Interviewer: The target is a DUF4286 domain-containing protein from Flavobacteriales, with this sequence: MKYGQIFSYRLEFNSKEEYMEKWVKPYAEPIAKVSGLISKVWMSNHEDLYSSFYLWETKEDLDNFMNSPIVAELAQLPFVKDLNIVSIPVVNEASEITRGI

The starting binder is a nanobody, numbered sequentially along its chain: QVQLQESGGGLVQAGGSLRLSCAASGRNFSIIVMGWFRQAPGKEREFVAAVIWKSGETYNADSVKGRFTISRDNAKNTVSLQMNSLKPEDTAVYYCAALILDLDTGIARMYWGQGTQVTVSS

A model of the two together, with the target as the first chain:
């Protein structure tokens, strides 16, 4: 069963350059290699709204990621505030109609 | 509601040791990662050490490697930080922090303790 996952947070910097250098550059390639990750959409207005949507092949893949060194490192970064992570099963039939899967 | 409570801070001479403790309490939760941060006056908060709860795998900041050891007690939902060979630059408020899954809502978020002062005199 596929799972969707939403990370929501604040970053204590307000520029696209710092976002790319301190957030995207260190983590995008390691995250892209995580087993069972179908896709990740990074979302930001580079001011006060930051979020990401992950699509996972299975709940087990999502759970393994949550217990990984990557998540442990992300949770410890001093510039990441108010981290909130929600994991929800995908409604396959509806999501296929709208090309979400 | 999950709460984190630190203990064990204090005043110690350089070269000395302290042991910090932090217990997580509340209803129906699961710890994902738990550890310690510190903040010295006029400085930004910095990572000290953490443990991945399920595996027991630990991580230390380079500045404390070989001197600080983090450990966990699964049964008591407690993490401890053994701090040896303390230096004046270790002086800071030490904060317990954890990424915790609320099993009622399915939401994981960071929780923070109130902090405990560690002062290392030269």
């Amino acid at each position: 069963m596929k799972y969707g996952q939403i990370f929501s947070y604040r970053l204590e910097f307000n520029s696209k350059e710092e976002y790319m250098e301190k957030w995207v550059k260190p983590y995008a390639e390691p995250i892209a290699k995580v087993s069972g990750l179908i896709s990740k959409v990074w979302m930001s207005n580079h001011e006060d709204l930051y979020s990401s949507f992950y699509l996972w092949e299975t709940k087990e893949d999502l759970d393994n990621f949550m217990n990984s060194p990557i998540v442990a490192e992300l949770a410890q970064l001093p510039f990441v505030k108010d981290l909130n992570i929600v994991s929800i099963p995908v409604v396959n039939e509806a999501s296929e109609i709208t090309r979400g899967i | 509601q999950v709460q984190l409570q630190e203990s064990g801070g204090g005043l110690v001479q350089a070269g000395g040791s302290l042991r910090l403790s932090c217990a997580a309490s509340g209803r129906n939760f699961s710890i994902i990662v738990m550890g310690w941060f510190r903040q010295a006056p006029g400085k930004e908060r910095e990572f000290v050490a953490a443990v991945i709860w399920k595996s027991g795998e630990t991580y230390n900041a380079d500045s404390v490697k070989g001197r600080f050891t983090i450990s966990r007690d699964n049964a008591k939902n407690t993490v401890s930080l053994q701090m040896n060979s303390l230096k004046p630059e270790d002086t800071a408020v030490y904060y317990c922090a954890a990424l915790i899954l609320d099993l009622d809502t399915g939401i994981a978020r960071m929780y923070w303790g109130q902090g405990t002062q560690v002062t290392v005199s030269s």

Designer: All structures and outcomes here are computed rather than measured, so each change in binding reflects how a model rates that variant's interface.

Interviewer: The first step is M110->E in the binder's CDR3, where the methionine only grazes the target's A75 and L83. Does this mutation make the binder stick better?

Designer: No, predicted binding stays roughly where it is, and the starting design remains the baseline. The glutamate rests against L83. The methionine probably contributes little, so a flexible side chain of similar length can replace it even with a charge.

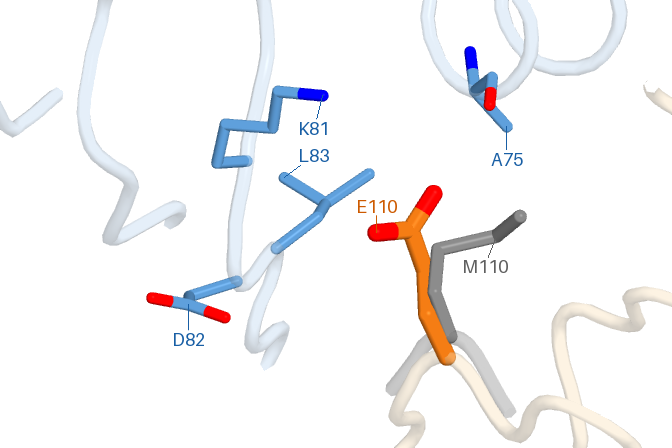
M110->E is shown near the target's A75, K81, D82 and L83, with the old side chain gray, the new one orange and target residues blue. Throughout, dashed lines are the polar contacts of just the one model drawn; only those that persist from model to model count as bonds in the text.

Interviewer: L99, also in CDR3, lies against I85 on a target strand. True or false: L99->Y would favor binding.

Designer: False; it is predicted to disfavor binding strongly, so L99 stays. The model cannot place this variant on the target with confidence, leaving no contacts to interpret. My inference is that the space beside I85 suits leucine but not a large ring with a polar tip.

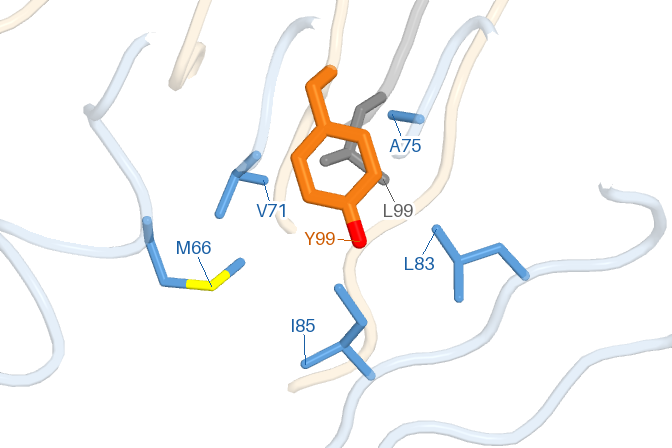
L99->Y is shown with the target's M66, V71, A75, L83 and I85.

Interviewer: G106 in CDR3 skims the target strand at I85, V86 and S87. Should I expect G106->D to leave binding intact, or change it?

Designer: Leave it intact, according to the prediction, and the baseline keeps its glycine. Aspartate makes the same faint contacts. The position seems open enough to accept a charged side chain without offering it a partner.

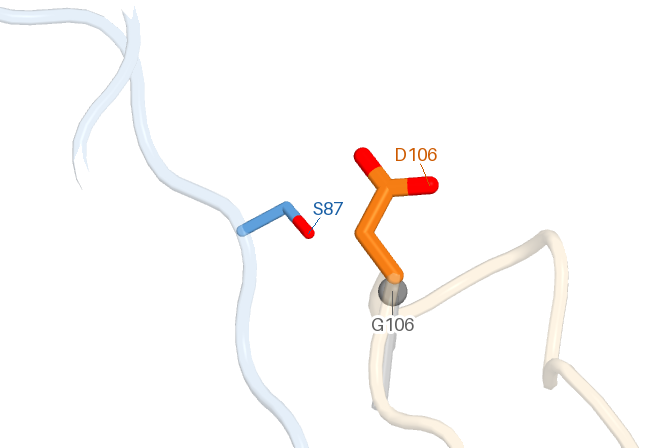
G106->D is shown beside the target's S87.

Interviewer: Would L99->I hurt how this binder sticks, given the leucine's contact with the target's I85?

Designer: Yes, it's predicted to hurt, and the mutation is dropped. Isoleucine leans on A75 in the target's helix instead of I85. The two side chains are equally large and similarly hydrophobic, but isoleucine branches closer to the backbone, so shape probably matters here.

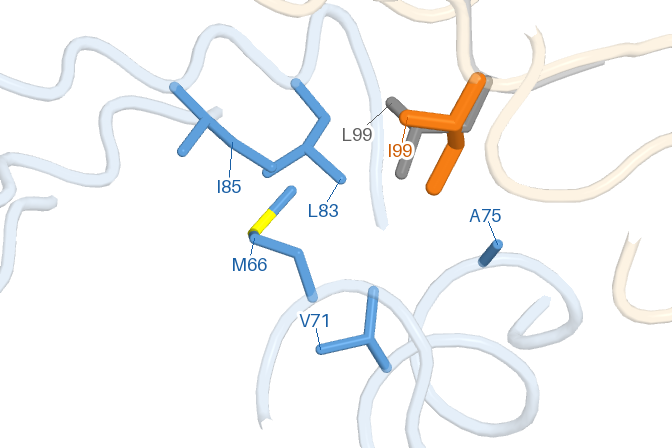
L99->I is shown with the target's M66, V71, A75, L83 and I85.

Interviewer: I107 in CDR3 sits against the target's V86. What's the likely effect of I107->V?

Designer: Likely no real change, so the baseline stands. Valine still meets V86 in the model. Both residues are hydrophobic, beta-branched and well suited to lying along a strand, and isoleucine's extra carbon appears dispensable.

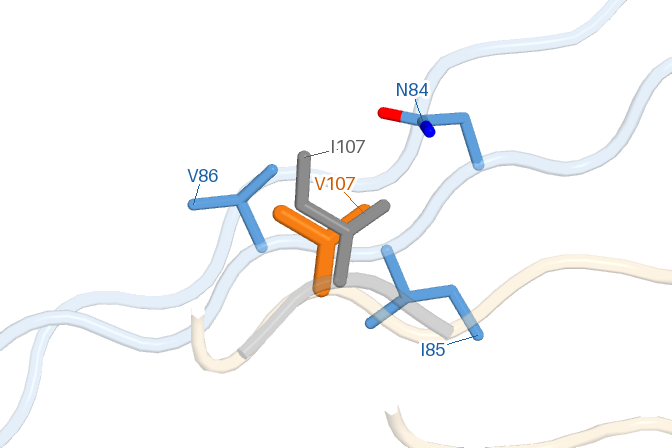
I107->V is shown with the target's N84, I85 and V86.

Interviewer: In CDR2, I52 touches N67, P69 and A72 on the target's helical stretch. Does I52->Y make the binder stick better?

Designer: No, predicted binding becomes much worse, and I52 is retained. No reliable arrangement of the complex emerges. Isoleucine meets three target residues at once, which suggests a close fit that a long, rigid tyrosine would disrupt.

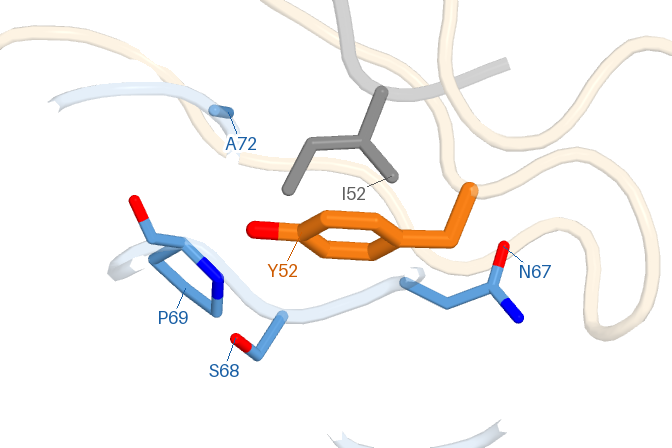
I52->Y is shown with the target's N67, S68, P69 and A72.

Interviewer: Y59, also in CDR2, rests on the target's P69. True or false: relative to the baseline, Y59->L would favor binding.

Designer: True, the prediction improves, and L59 enters the baseline. The contact moves from P69 to A72. Alanine offers a small nonpolar surface, and a compact leucine may settle against that part of the helix more easily than tyrosine can.

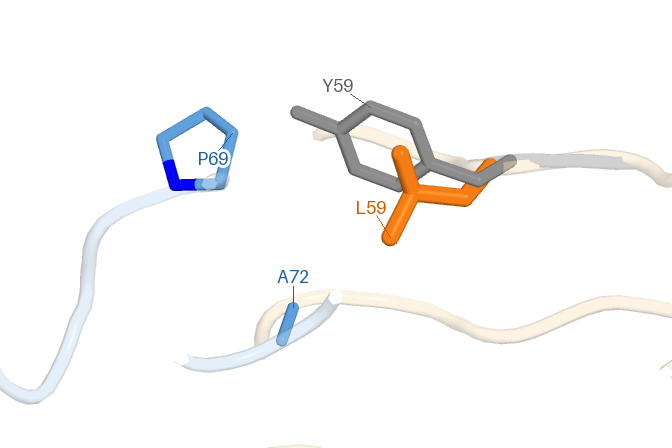
Y59->L is shown with the target's P69 and A72.

Interviewer: This step combines I52->F, I107->Y and A108->W. I52 meets the target's N67, P69 and A72, I107 meets V86, and A108 in CDR3 forms a backbone-to-backbone hydrogen bond with I85. Should I expect binding to stay intact, or change?

Designer: Expect a large change for the worse, and none of the three is kept. The model finds no convincing way to dock this variant. Three larger aromatic side chains could crowd both the helix and the strand. The phenylalanine echoes the earlier tyrosine at 52, but I cannot single out one mutation.

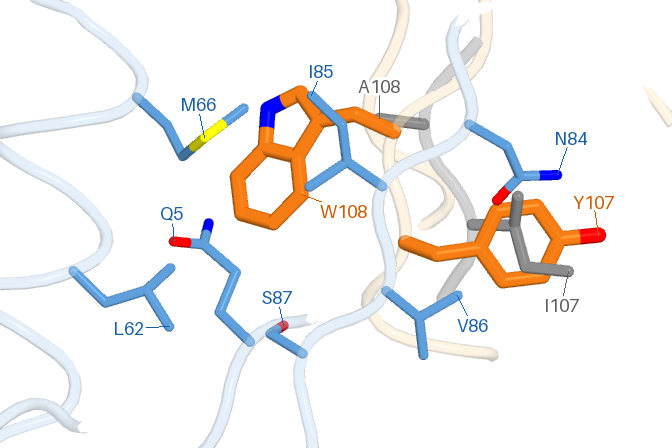
A108->W and I107->Y are shown with target residues including M66, N84, I85, V86 and S87.

Interviewer: Would I52->T, G106->A and R109->K together hurt? I52 has its three target contacts, G106 skims the strand, and R109 in CDR3 just brushes the target's L83.

Designer: Yes, they're predicted to hurt, so the baseline is unchanged. Threonine keeps N67 but loses P69 and A72, although the binder's E57 now reaches P69. A106 and K109 make the same light contacts as their predecessors. Lost hydrophobic coverage at 52 is the natural suspect, though this step doesn't isolate it.

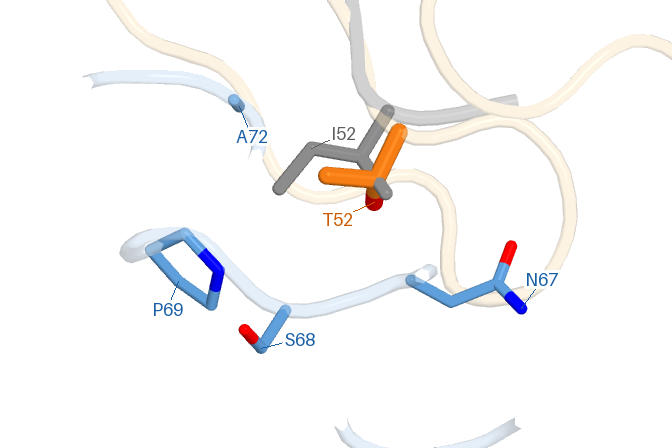
I52->T is shown with the target's N67, S68, P69 and A72.

Interviewer: What's the likely effect of M110->W, replacing the methionine that grazes the target's A75 and L83?

Designer: Likely a large loss in binding, so M110 remains. The modelled placement is too uncertain to read contacts from. Since glutamate is tolerated here, bulk and rigidity are the more plausible problem. A light contact doesn't guarantee spare room.

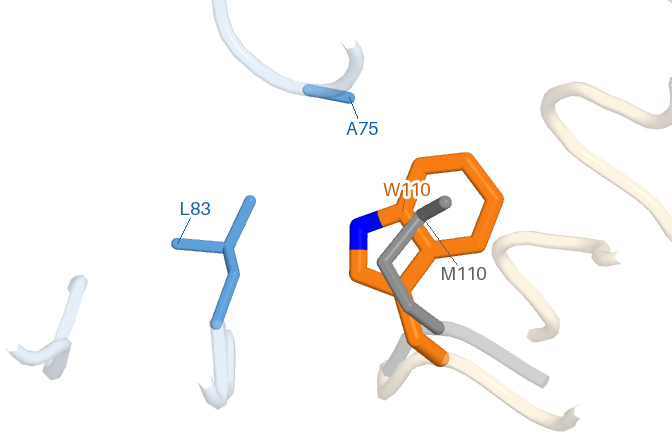
M110->W is shown with the target's A75 and L83.

Interviewer: A50 in CDR2 has no consistent contact with the target. Does A50->L make the binder stick better?

Designer: Yes, it improves predicted binding and joins L59 in the baseline. Leucine reaches the target's A72 and Q76, while L59 gives up its own contact with A72. The longer side chain probably fills a gap over the helix, covering the alanine and the nonpolar stem of the glutamine.

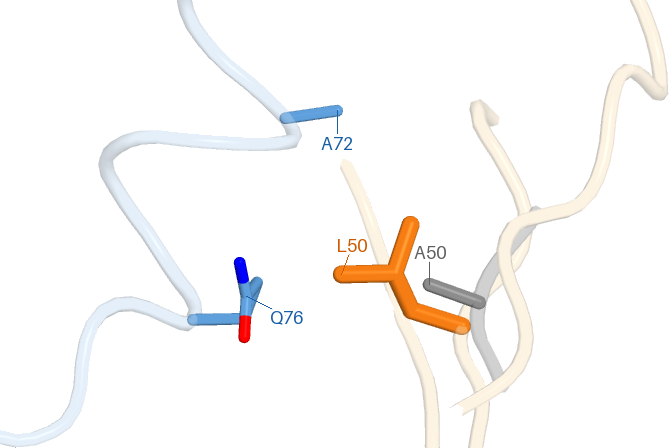
A50->L is shown with the target's A72 and Q76.

Interviewer: V33 in CDR1 touches the target's A72. True or false: V33->L would favor binding.

Designer: True in the model, and L33 is carried forward. It keeps A72 and adds A75, about one helical turn along, and the binder's L59 now meets Q76. Alanines leave shallow space on a helix surface, and leucine's extra reach seems to fill it better than valine does.

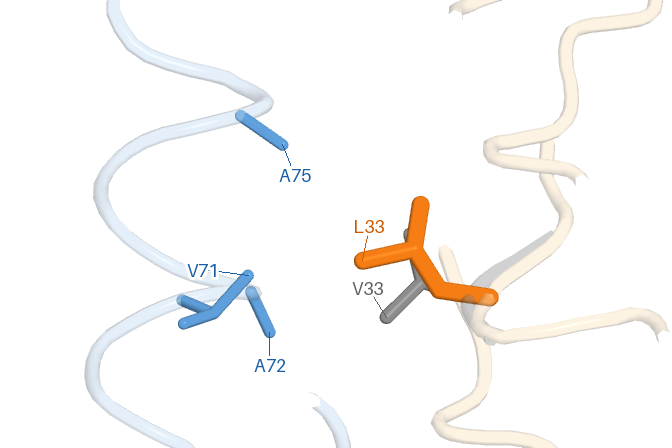
V33->L is shown with the target's V71, A72 and A75.

Interviewer: Next come W53->F, G106->N and I107->V together. W53 in CDR2 makes no lasting target contact, G106 skims I85 through S87, and I107 lies on V86. Should I expect binding to stay intact, or change?

Designer: Expect a change for the better, and all three enter the baseline. N106 forms a backbone-to-backbone hydrogen bond with the target's S87, V107 keeps V86, and F53 still has no stable contact. The new bond may extend CDR3's pairing with the strand. I107->V alone was neutral on an earlier baseline, but the other two mutations aren't separated, so the credit stays with the group.

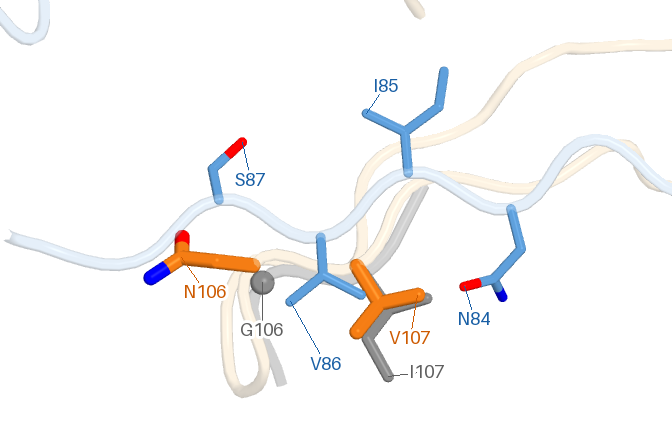
I107->V and G106->N are shown with the target's N84, I85, V86 and S87.

Interviewer: Would L33->R hurt, with the leucine currently covering the target's A72 and A75?

Designer: Yes, it's predicted to hurt badly, and L33 stays. Arginine only brushes A72 and Q76, and the A75 contact disappears. Elsewhere N106 gains a hydrogen bond to the backbone of S87, which doesn't compensate. Two alanines offer nothing to pair with a charge, so arginine probably sacrifices a snug nonpolar fit for little return.

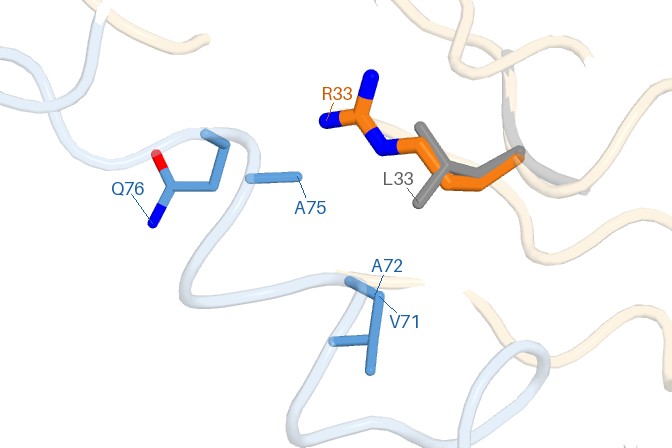
L33->R is shown with the target's V71, A72, A75 and Q76.

Interviewer: What's the likely effect of L99->S, at the leucine lying against the target's I85?

Designer: Likely a severe loss in binding, so the mutation is discarded. The model no longer settles on a trustworthy complex. A small polar serine would presumably leave the hydrophobic surface of I85 uncovered. With tyrosine and isoleucine also predicted to do worse, this position seems to need leucine's size and shape together.

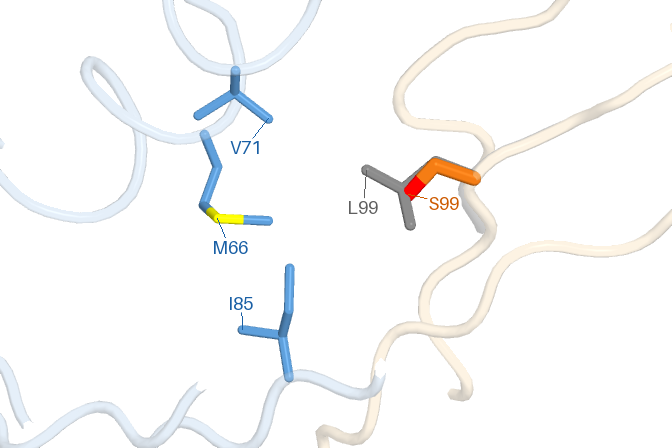
L99->S is shown with the target's M66, V71 and I85.

Interviewer: N106 has that backbone hydrogen bond with the target's S87. Does N106->P make the binder stick better?

Designer: No, predicted binding stays about level, and the baseline keeps N106. Proline, which has no backbone NH, loses the bond and only lightly touches I85, V86 and S87. That cautions against crediting the earlier gain to the bond. Proline might compensate by stiffening the loop, but the contacts don't explain the result.

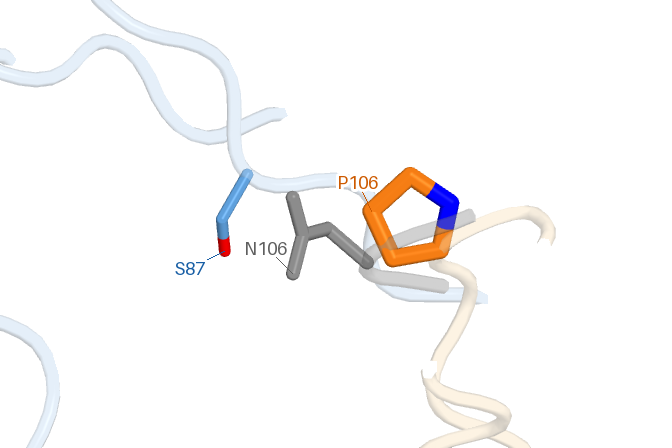
N106->P is shown beside the target's S87.

Interviewer: In CDR1, I32 rests on the target's M66 and L33 covers A72 and A75, while L50 in CDR2 meets A72 and Q76. True or false: I32->V, L33->Y and L50->V together would favor binding.

Designer: False; they are predicted to disfavor it strongly, and none is adopted. V32 merely grazes M66 and N67, and V50 loses Q76 and hardly reaches A72. Y33 still contacts A72 and A75, and N106 gains a hydrogen bond to the backbone of S87. The shorter valines may loosen the fit while the tyrosine holds the surfaces apart, but their separate effects are unknown.

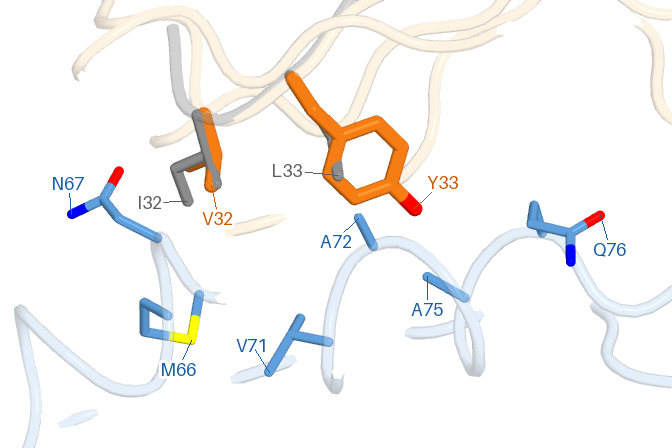
L33->Y and I32->V are shown with the target's M66, N67, V71, A72, A75 and Q76.

Interviewer: Which design comes out best overall?

Designer: The one carrying V33->L, A50->L, W53->F, Y59->L, G106->N and I107->V. It is predicted to bind far better than the start, with a confidently modelled interface. Its sequence is: QVQLQESGGGLVQAGGSLRLSCAASGRNFSIILMGWFRQAPGKEREFVALVIFKSGETLNADSVKGRFTISRDNAKNTVSLQMNSLKPEDTAVYYCAALILDLDTNVARMYWGQGTQVTVSS

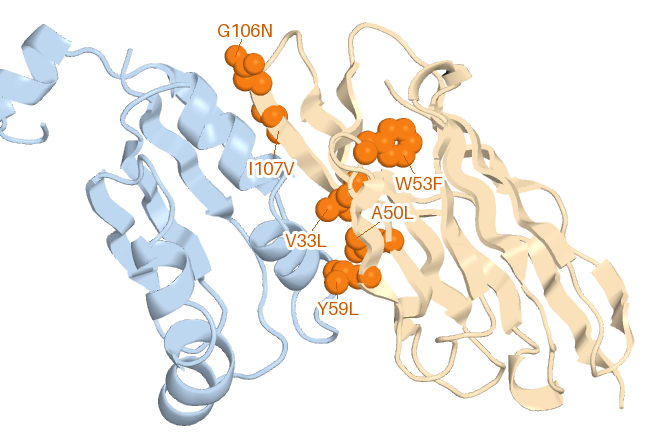
The final complex is shown with the target pale blue, the binder pale orange and the side chains that differ from the start as orange spheres.

Interviewer: What does this target want from a binder?

Designer: The predictions favor medium-sized aliphatic side chains over the target's helical surface from M66 to Q76. Leucines at binder positions 33, 50 and 59 together cover A72, A75 and Q76, while I52 spans N67, P69 and A72. I32 meets M66. K54 on N67 and the framework's F37 and F47 on Q76 also form part of the interface, though they are never varied.

Along the target strand, the predictions favor leucine at binder position 99 against I85, and valine or isoleucine at 107 against V86. The backbone of A108 pairs with I85, and position 106 tolerates quite different residues.

They disfavor the large aromatics tried at 52, 99 and 110, arginine at 33, and either shrinking or rebranching L99. Shortening the side chains at 32, 50 and 52 also looks risky, though that evidence comes only from combined mutations.